The target is the Tetratrico peptide repeat group 5 domain-containing protein from Micrococcaceae.

Target sequence: MIGTLNEQIEAFWRSAKGKSSQKLREELDELLAQRPAGDAVVLFEQASLHDYLGEEAQAVEPYRAAIATGLDPEKLDEARIQLASTLRNLGETGQAVQLLQLIQASSHVYRDAQAFLALALHDAGDHQEALRVALQTLAPTLSLYGRPVHDYAKELAGTI

Starting nanobody, numbered sequentially along its chain: QVQLQESGGGLVQAGGSLRLSCAASGRSVSQLIMGWFRKAPGKEREFVAAITRGVGRTYYADSVKGRFAFSRDNAKNTVYLQMNSLKPEDTAVYYCVAMLNKFAYLYLEEEYEYWGQGTQVTVSS

Computed backbone of the complex, before any changes:
Amino acid sequence: MIGTLNEQIEAFWRSAKGKSSQKLREELDELLAQRPAGDAVVLFEQASLHDYLGEEAQAVEPYRAAIATGLDPEKLDEARIQLASTLRNLGETGQAVQLLQLIQASSHVYRDAQAFLALALHDAGDHQEALRVALQTLAPTLSLYGRPVHDYAKELAGTI
Amino acid sequence: QVQLQESGGGLVQAGGSLRLSCAASGRSVSQLIMGWFRKAPGKEREFVAAITRGVGRTYYADSVKGRFAFSRDNAKNTVYLQMNSLKPEDTAVYYCVAMLNKFAYLYLEEEYEYWGQGTQVTVSS
């Protein structure tokens, strides 16, 4: 029995290691042919393959198109993180910061996003804000001093 | 189908320098996370250095930080490990390594998909 498209895509990625670029493109194209051109999942997986292959510049527009078309909420925030990471690798740190700031505290990847945000802020030269974000993200994991660390970190950047 | 070929190893006196090269084929070095591991006699294989995809951020083991410099030449599809102020403790077989996964842990040898055959570096007292 062939699984759902999502299950087939998951299996594709589990087996991707070691395959040539040509093989990966052929296999993914075959899977994605099950969906209309311009579908958000199709755009996202096409971008992800570019990203996997180190073709960062080529991944940017398909990621943006997938996000704009509409992904499920959890996938949306994951796509934002993946695009932000791609933009960091391209040296586009300001755009990475803007994307990561869209991810709300309710997100299942909020702390992941905040960690990447700290890295992107550091790349952009905003070191005090980077430290604030990193410490405020760390603070809930601390055994004793999370509250004071969180509060002291508020003073590091010019943000309220 | 990435293949990696190291060169530039040899015998050098303590305090000297060597530059290791690793020529890649099958994929651009700019599309890969590239790294170096080393295996010294009687020791576990250990991380030495990595360079990331894109703009190329470099990472070093504490034992080599400040003495080794990792660089990339995209036109020659080659990476280099400049090793300065060499110590007898740096004596090892050095392996060029590569992987695609940008979210993998850089220091963990099982994450690296591609391995060269290694080049011997011997630092005499």

Every structure here is predicted, and every statement about binding is inferred from those predictions without any measurement.

## Variant 1

Problem: What does R27Y/L100F, in CDR1 and CDR3, do for the starting nanobody?

Solution: It makes binding more likely, by the model, and this variant becomes the incumbent. Y27 gives up arginine's hydrogen bond to target S21, keeps the one to the backbone of target L53, and rests against that leucine. F100 reaches target Y52 and L53, where leucine meets only Y52. Binder E113 also gains a hydrogen bond to the target G18 backbone. The rings may cover this hydrophobic patch better, though neither can be credited alone.

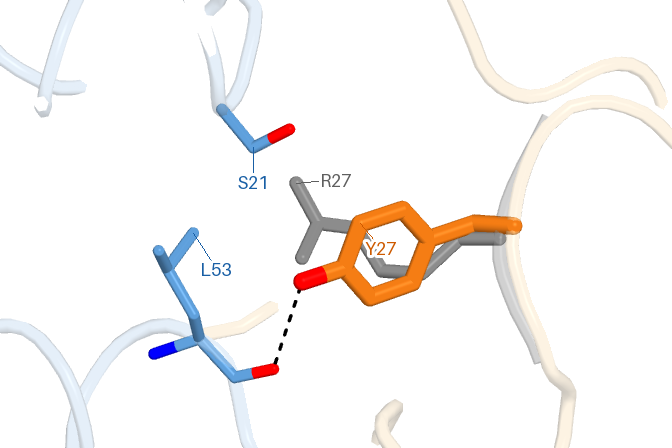
R27Y beside target S21 and L53, with the old side chain gray, the new one orange and target residues blue. Here and below, any dashes link polar atoms that lie close in one sampled model; the text counts only contacts that most of the models share.

## Variant 2

Problem: How does the incumbent respond to F103Y/E111L in CDR3?

Solution: Predicted binding becomes far less likely. F103 lies against target Q82, S85 and F116, but tyrosine keeps only F116, suggesting that its hydroxyl fits poorly. Binder residue 111 only grazes target K17 either way.

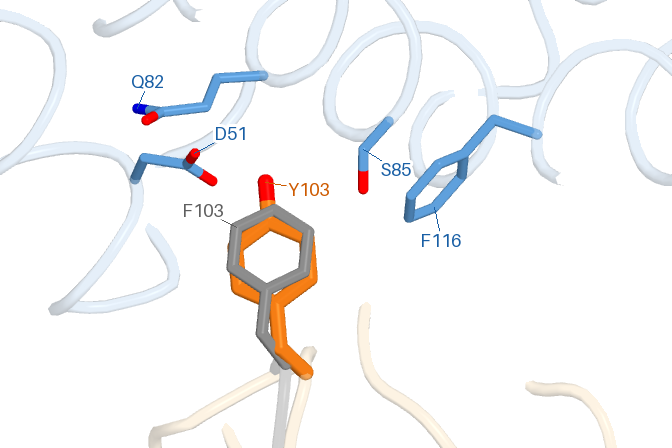
F103Y among target D51, Q82, S85 and F116.

## Variant 3

Problem: What happens when R53E/R57W replaces two CDR2 arginines?

Solution: The model finds binding much less likely and cannot place the nanobody reliably. In the incumbent, R53 forms salt bridges with target D51 and E56, and R57 with target D123. Neither replacement can do so, and glutamate would probably be repelled.

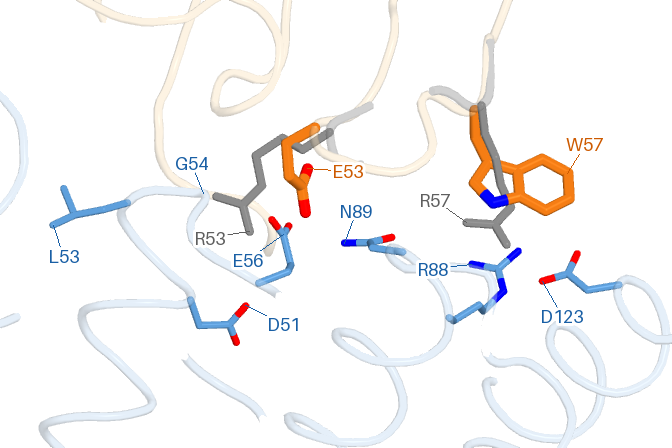
R53E/R57W laid onto the earlier design's pose, near target D51, E56, R88 and D123.

## Variant 4

Problem: How does R57Y/Y114W, in CDR2 and CDR3, fare?

Solution: This variant is more likely to bind, by the model, and both substitutions join the incumbent. R57 pairs with target D123 but sits near the positive target R88. Neutral Y57 rests against both and hydrogen bonds to D123, plausibly relieving repulsion. Binder Q1 gains a hydrogen bond to target S21. Binder residue 114 has no stable target contact in either form, though an indirect contribution remains possible.

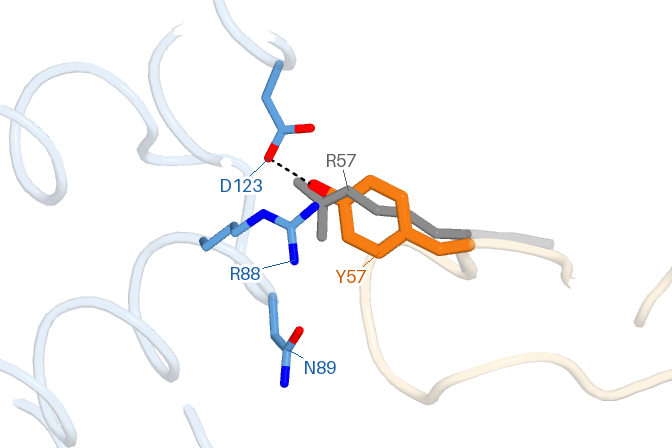
R57Y beside target R88, N89 and D123.

## Variant 5

Problem: What follows from V55T/E111Q, in CDR2 and CDR3?

Solution: The computed chance of binding falls sharply. V55 nestles against target N89, their backbones hydrogen bonded, while the similarly shaped but polar threonine holds no lasting contact. Binder Y57 also loses target R88 and D123, so CDR2 may have shifted. Binder residue 111 still only brushes target K17.

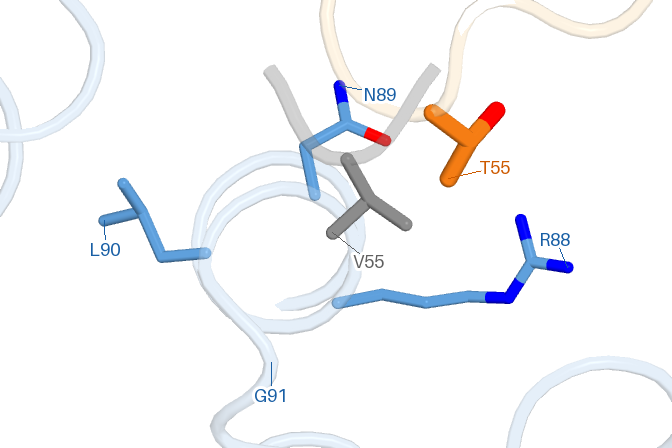
V55T near target R88, N89, L90 and G91.

## Variant 6

Problem: Does Y27R/K102S, in CDR1 and CDR3, help or hurt?

Solution: The variant is far less likely to bind, by the model, and has no dependable pose. The incumbent's Y27 hydrogen bonds to the target L53 backbone, while its K102 forms a salt bridge with target D51 and hydrogen bonds to target S85 and T86. Serine is uncharged and probably too short to replace that network.

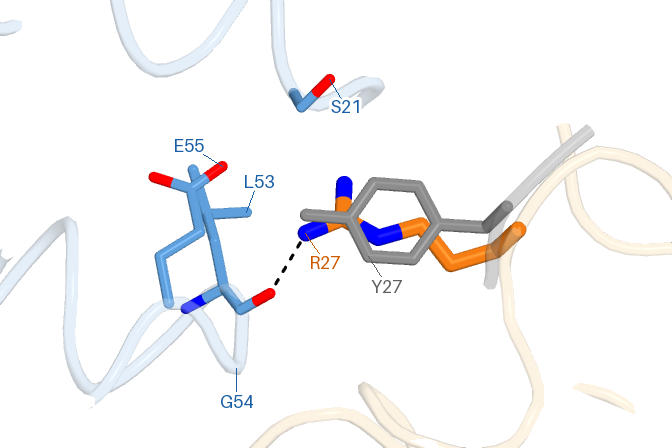
Y27R near target S21, L53, G54 and E55.

## Variant 7

Problem: What if Y27R/F100L restores two starting residues?

Solution: Binding is predicted to be much less likely. R27 only skims the target, without tyrosine's hydrogen bond to the target L53 backbone. L100 keeps target Y52 but loses L53, and binder Q1 loses its hydrogen bonds to target S21. This reversal supports the value of the aromatic pair.

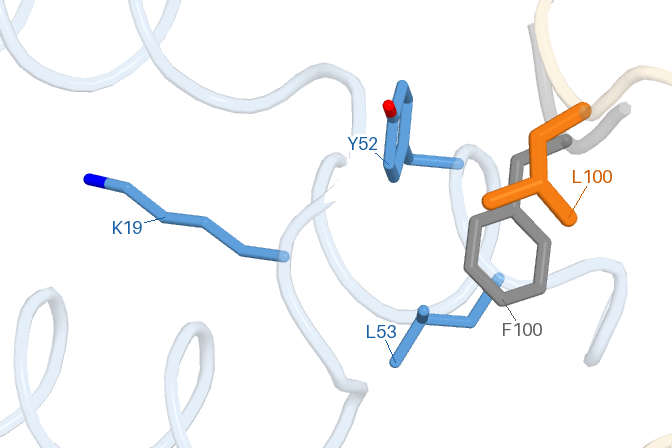
F100L beside target K19, Y52 and L53.

## Variant 8

Problem: How do the larger aromatics of Y27W/F103Y compare with the incumbent's?

Solution: They leave the nanobody far less likely to bind, by the model. W27 leans on target S21 and L53 but lacks the backbone hydrogen bond, and binder Q1 no longer bonds to S21. Y103 trades target Q82 and S85 for F116. Aromatic character alone appears insufficient.

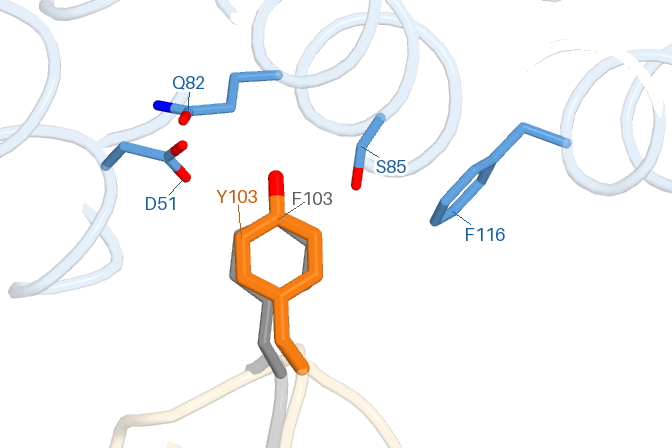
F103Y with target D51, Q82, S85 and F116.

## Variant 9

Problem: What is the effect of Y27Q/R53Y, in CDR1 and CDR2?

Solution: The modelled likelihood of binding drops steeply. Y53 still lies against target G54 and E56 but cannot form arginine's salt bridges to this acidic patch. Q27 loses the bond to the target L53 backbone, and binder Q1 those to target S21. A new salt bridge from binder K102 to target E56 apparently cannot compensate.

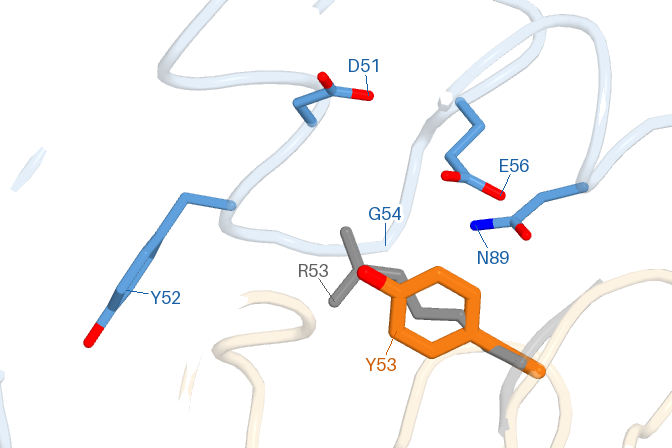
R53Y among target D51, Y52, G54 and E56.

## Variant 10

Problem: Where does F100Y/E113D, both in CDR3, leave the design?

Solution: It is less likely to bind, by the model. Y100 keeps phenylalanine's partners, adding target L24 and a hydrogen bond to the target S21 backbone. The shorter D113 gains a salt bridge with target K17 but loses the bond to the target G18 backbone. Binder Q1 releases target S20 and S21, so the losses may outweigh the gains.

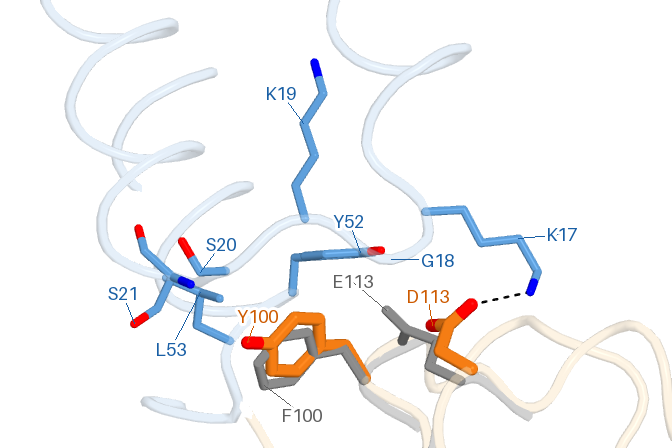
F100Y/E113D near target K17, G18, S21, Y52 and L53.

## Variant 11

Problem: What comes of changing two CDR3 phenylalanines with F100V/F103Y?

Solution: By the model, binding is much less likely. The small V100 touches target Y52 but no longer L53, and Y103 has only glancing contact with target Q82 and S85. Binder Q1 also loses its bonds to target S21. Looser CDR3 packing is a plausible cause.

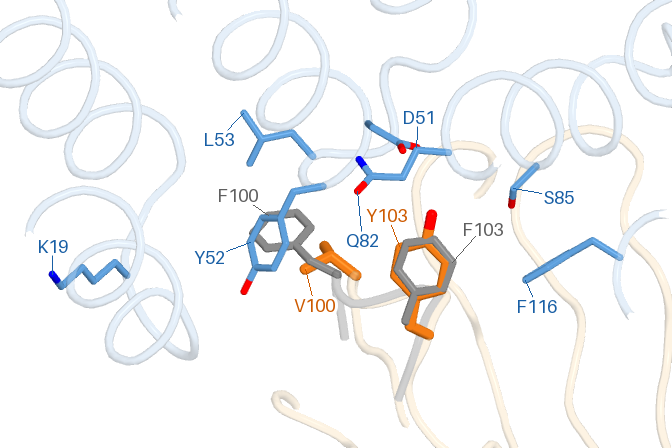
F100V/F103Y with target Y52, L53, Q82, S85 and F116.

## Variant 12

Problem: How do two leucines, Q31L/K102L, suit CDR1 and CDR3?

Solution: The model rates binding far less likely and leaves the placement uncertain. The incumbent's Q31 rests on target G54, while its K102 engages target D51, S85 and T86. Leucine at 102 would presumably leave those polar groups without a partner.

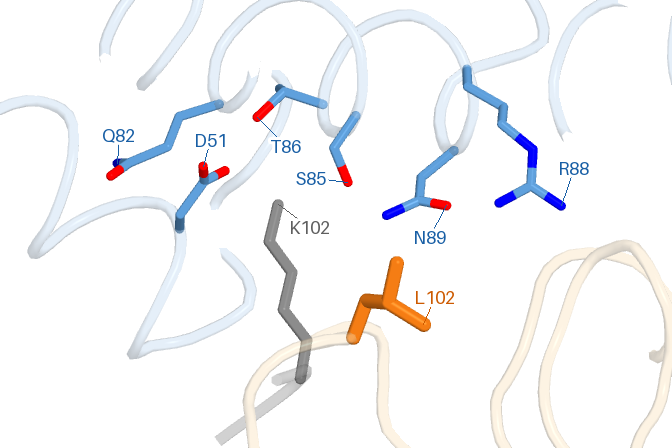
K102L among target D51, S85, T86 and N89.

## Variant 13

Problem: What does the added positive charge of Y27R/E111R do?

Solution: This variant is much less likely to bind in the prediction. R27 keeps the hydrogen bond to the target L53 backbone, and R111, like glutamate, scarcely meets target K17. Binder Q1 loses a hydrogen bond to target S21, but the contacts do not explain so large a drop.

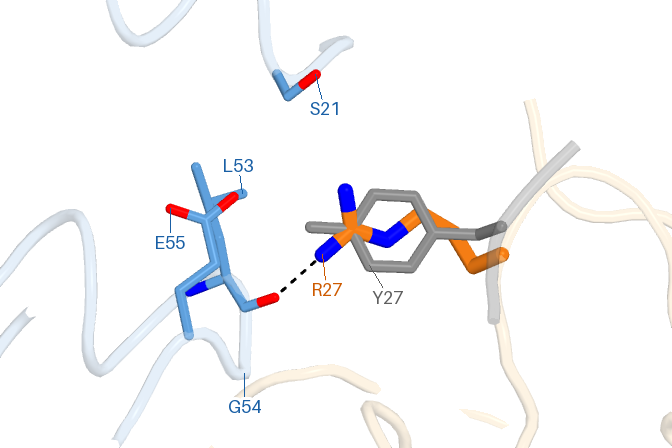
Y27R beside target S21, L53, G54 and E55.

## Variant 14

Problem: How does CDR3 take to F100K/F103L?

Solution: Modelled binding becomes far less likely, and no trustworthy pose emerges. The incumbent's F100 covers target Y52 and L53, and its F103 target Q82 and S85. A charged lysine and a smaller leucine probably cannot replace those broad, flat surfaces.

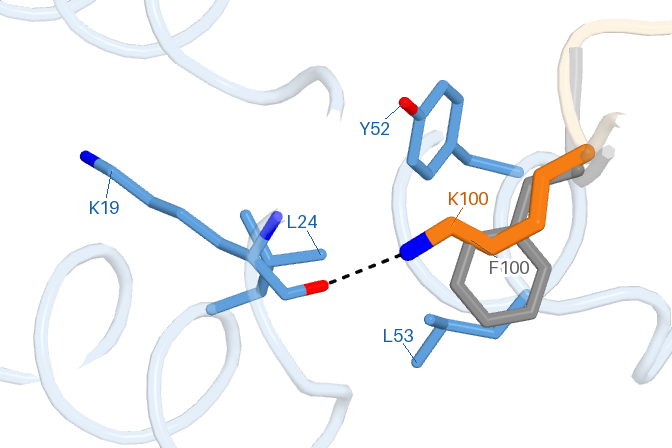
F100K near target K19, L24, Y52 and L53.

## Variant 15

Problem: What happens when G54I/F100W adds bulk to CDR2 and CDR3?

Solution: The nanobody is much less likely to bind, by the model, and its position is unresolved. Binder G54 lightly touches target N89 in the incumbent, and binder F100 fits against target Y52 and L53. Isoleucine might strain the loop, or tryptophan might crowd the patch.

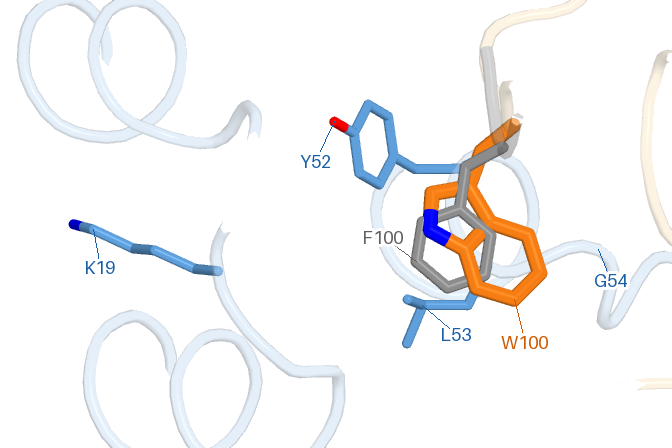
F100W beside target K19, Y52, L53 and G54.

## Variant 16

Problem: How does Q31Y/F103L, in CDR1 and CDR3, compare?

Solution: Its predicted chance of binding is far lower. Y31 rests on target G54 just as glutamine does, but L103 loses target Q82 and S85 and finds no steady replacement. That points toward position 103, although the substitutions are not separated.

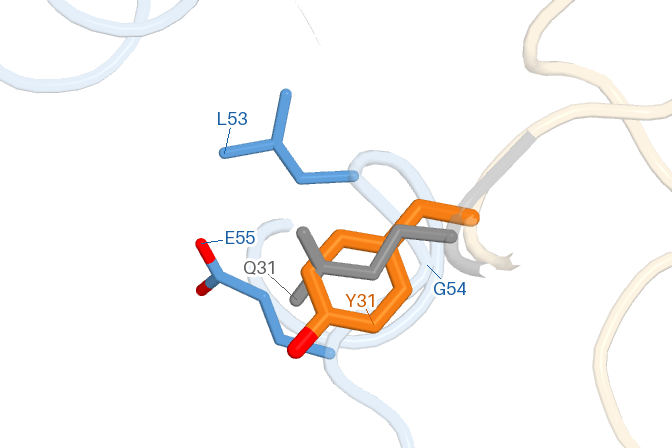
Q31Y near target L53, G54 and E55.

## Variant 17

Problem: What does F100Y/K102P do in CDR3?

Solution: The model judges binding much less likely and settles on no reliable arrangement. Tyrosine retains a ring for target Y52 and L53, but proline cannot reproduce lysine's bonds to target D51, S85 and T86, and may distort the loop.

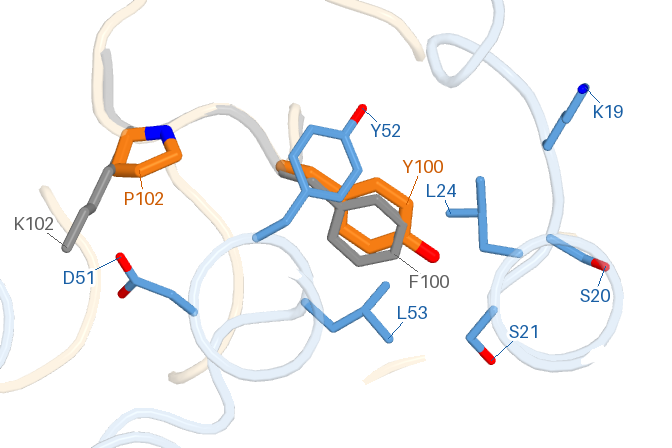
F100Y/K102P near target S21, D51, Y52 and L53.

## What the predictions favor

The best design is variant 4, carrying R27Y/R57Y/L100F/Y114W. By the model, it is far more likely to bind than the starting nanobody, and its interface is predicted with moderate confidence.

Final sequence: QVQLQESGGGLVQAGGSLRLSCAASGYSVSQLIMGWFRKAPGKEREFVAAITRGVGYTYYADSVKGRFAFSRDNAKNTVYLQMNSLKPEDTAVYYCVAMFNKFAYLYLEEEYEWWGQGTQVTVSS

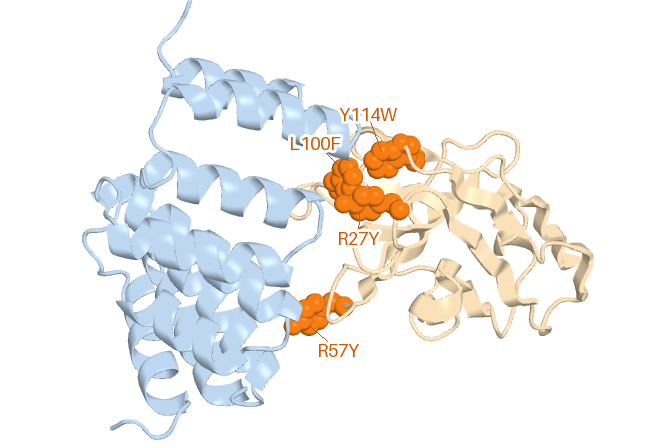
The final complex, with the target pale blue, the binder pale orange and side chains that differ from the start as orange spheres.

Because substitutions come in pairs, preferences at single positions are inferences. The predictions favor long, positive side chains at the acidic patch: binder R53 for target D51 and E56, and binder K102 for target D51, S85 and T86. Where target R88 and D123 present mixed charges, they favor neutral tyrosine at binder position 57, with binder V55 holding target N89 nearby.

They also favor particular rings on the binder: Y27 bonding to the target L53 backbone, F100 against target Y52 and L53, and F103 against target Q82 and S85. The changes to avoid, by the model, are removing the charge at 53 or 102, replacing these rings even with other aromatics, and disturbing the backbone pairing at V55 or the bonds between binder Q1 and target S21.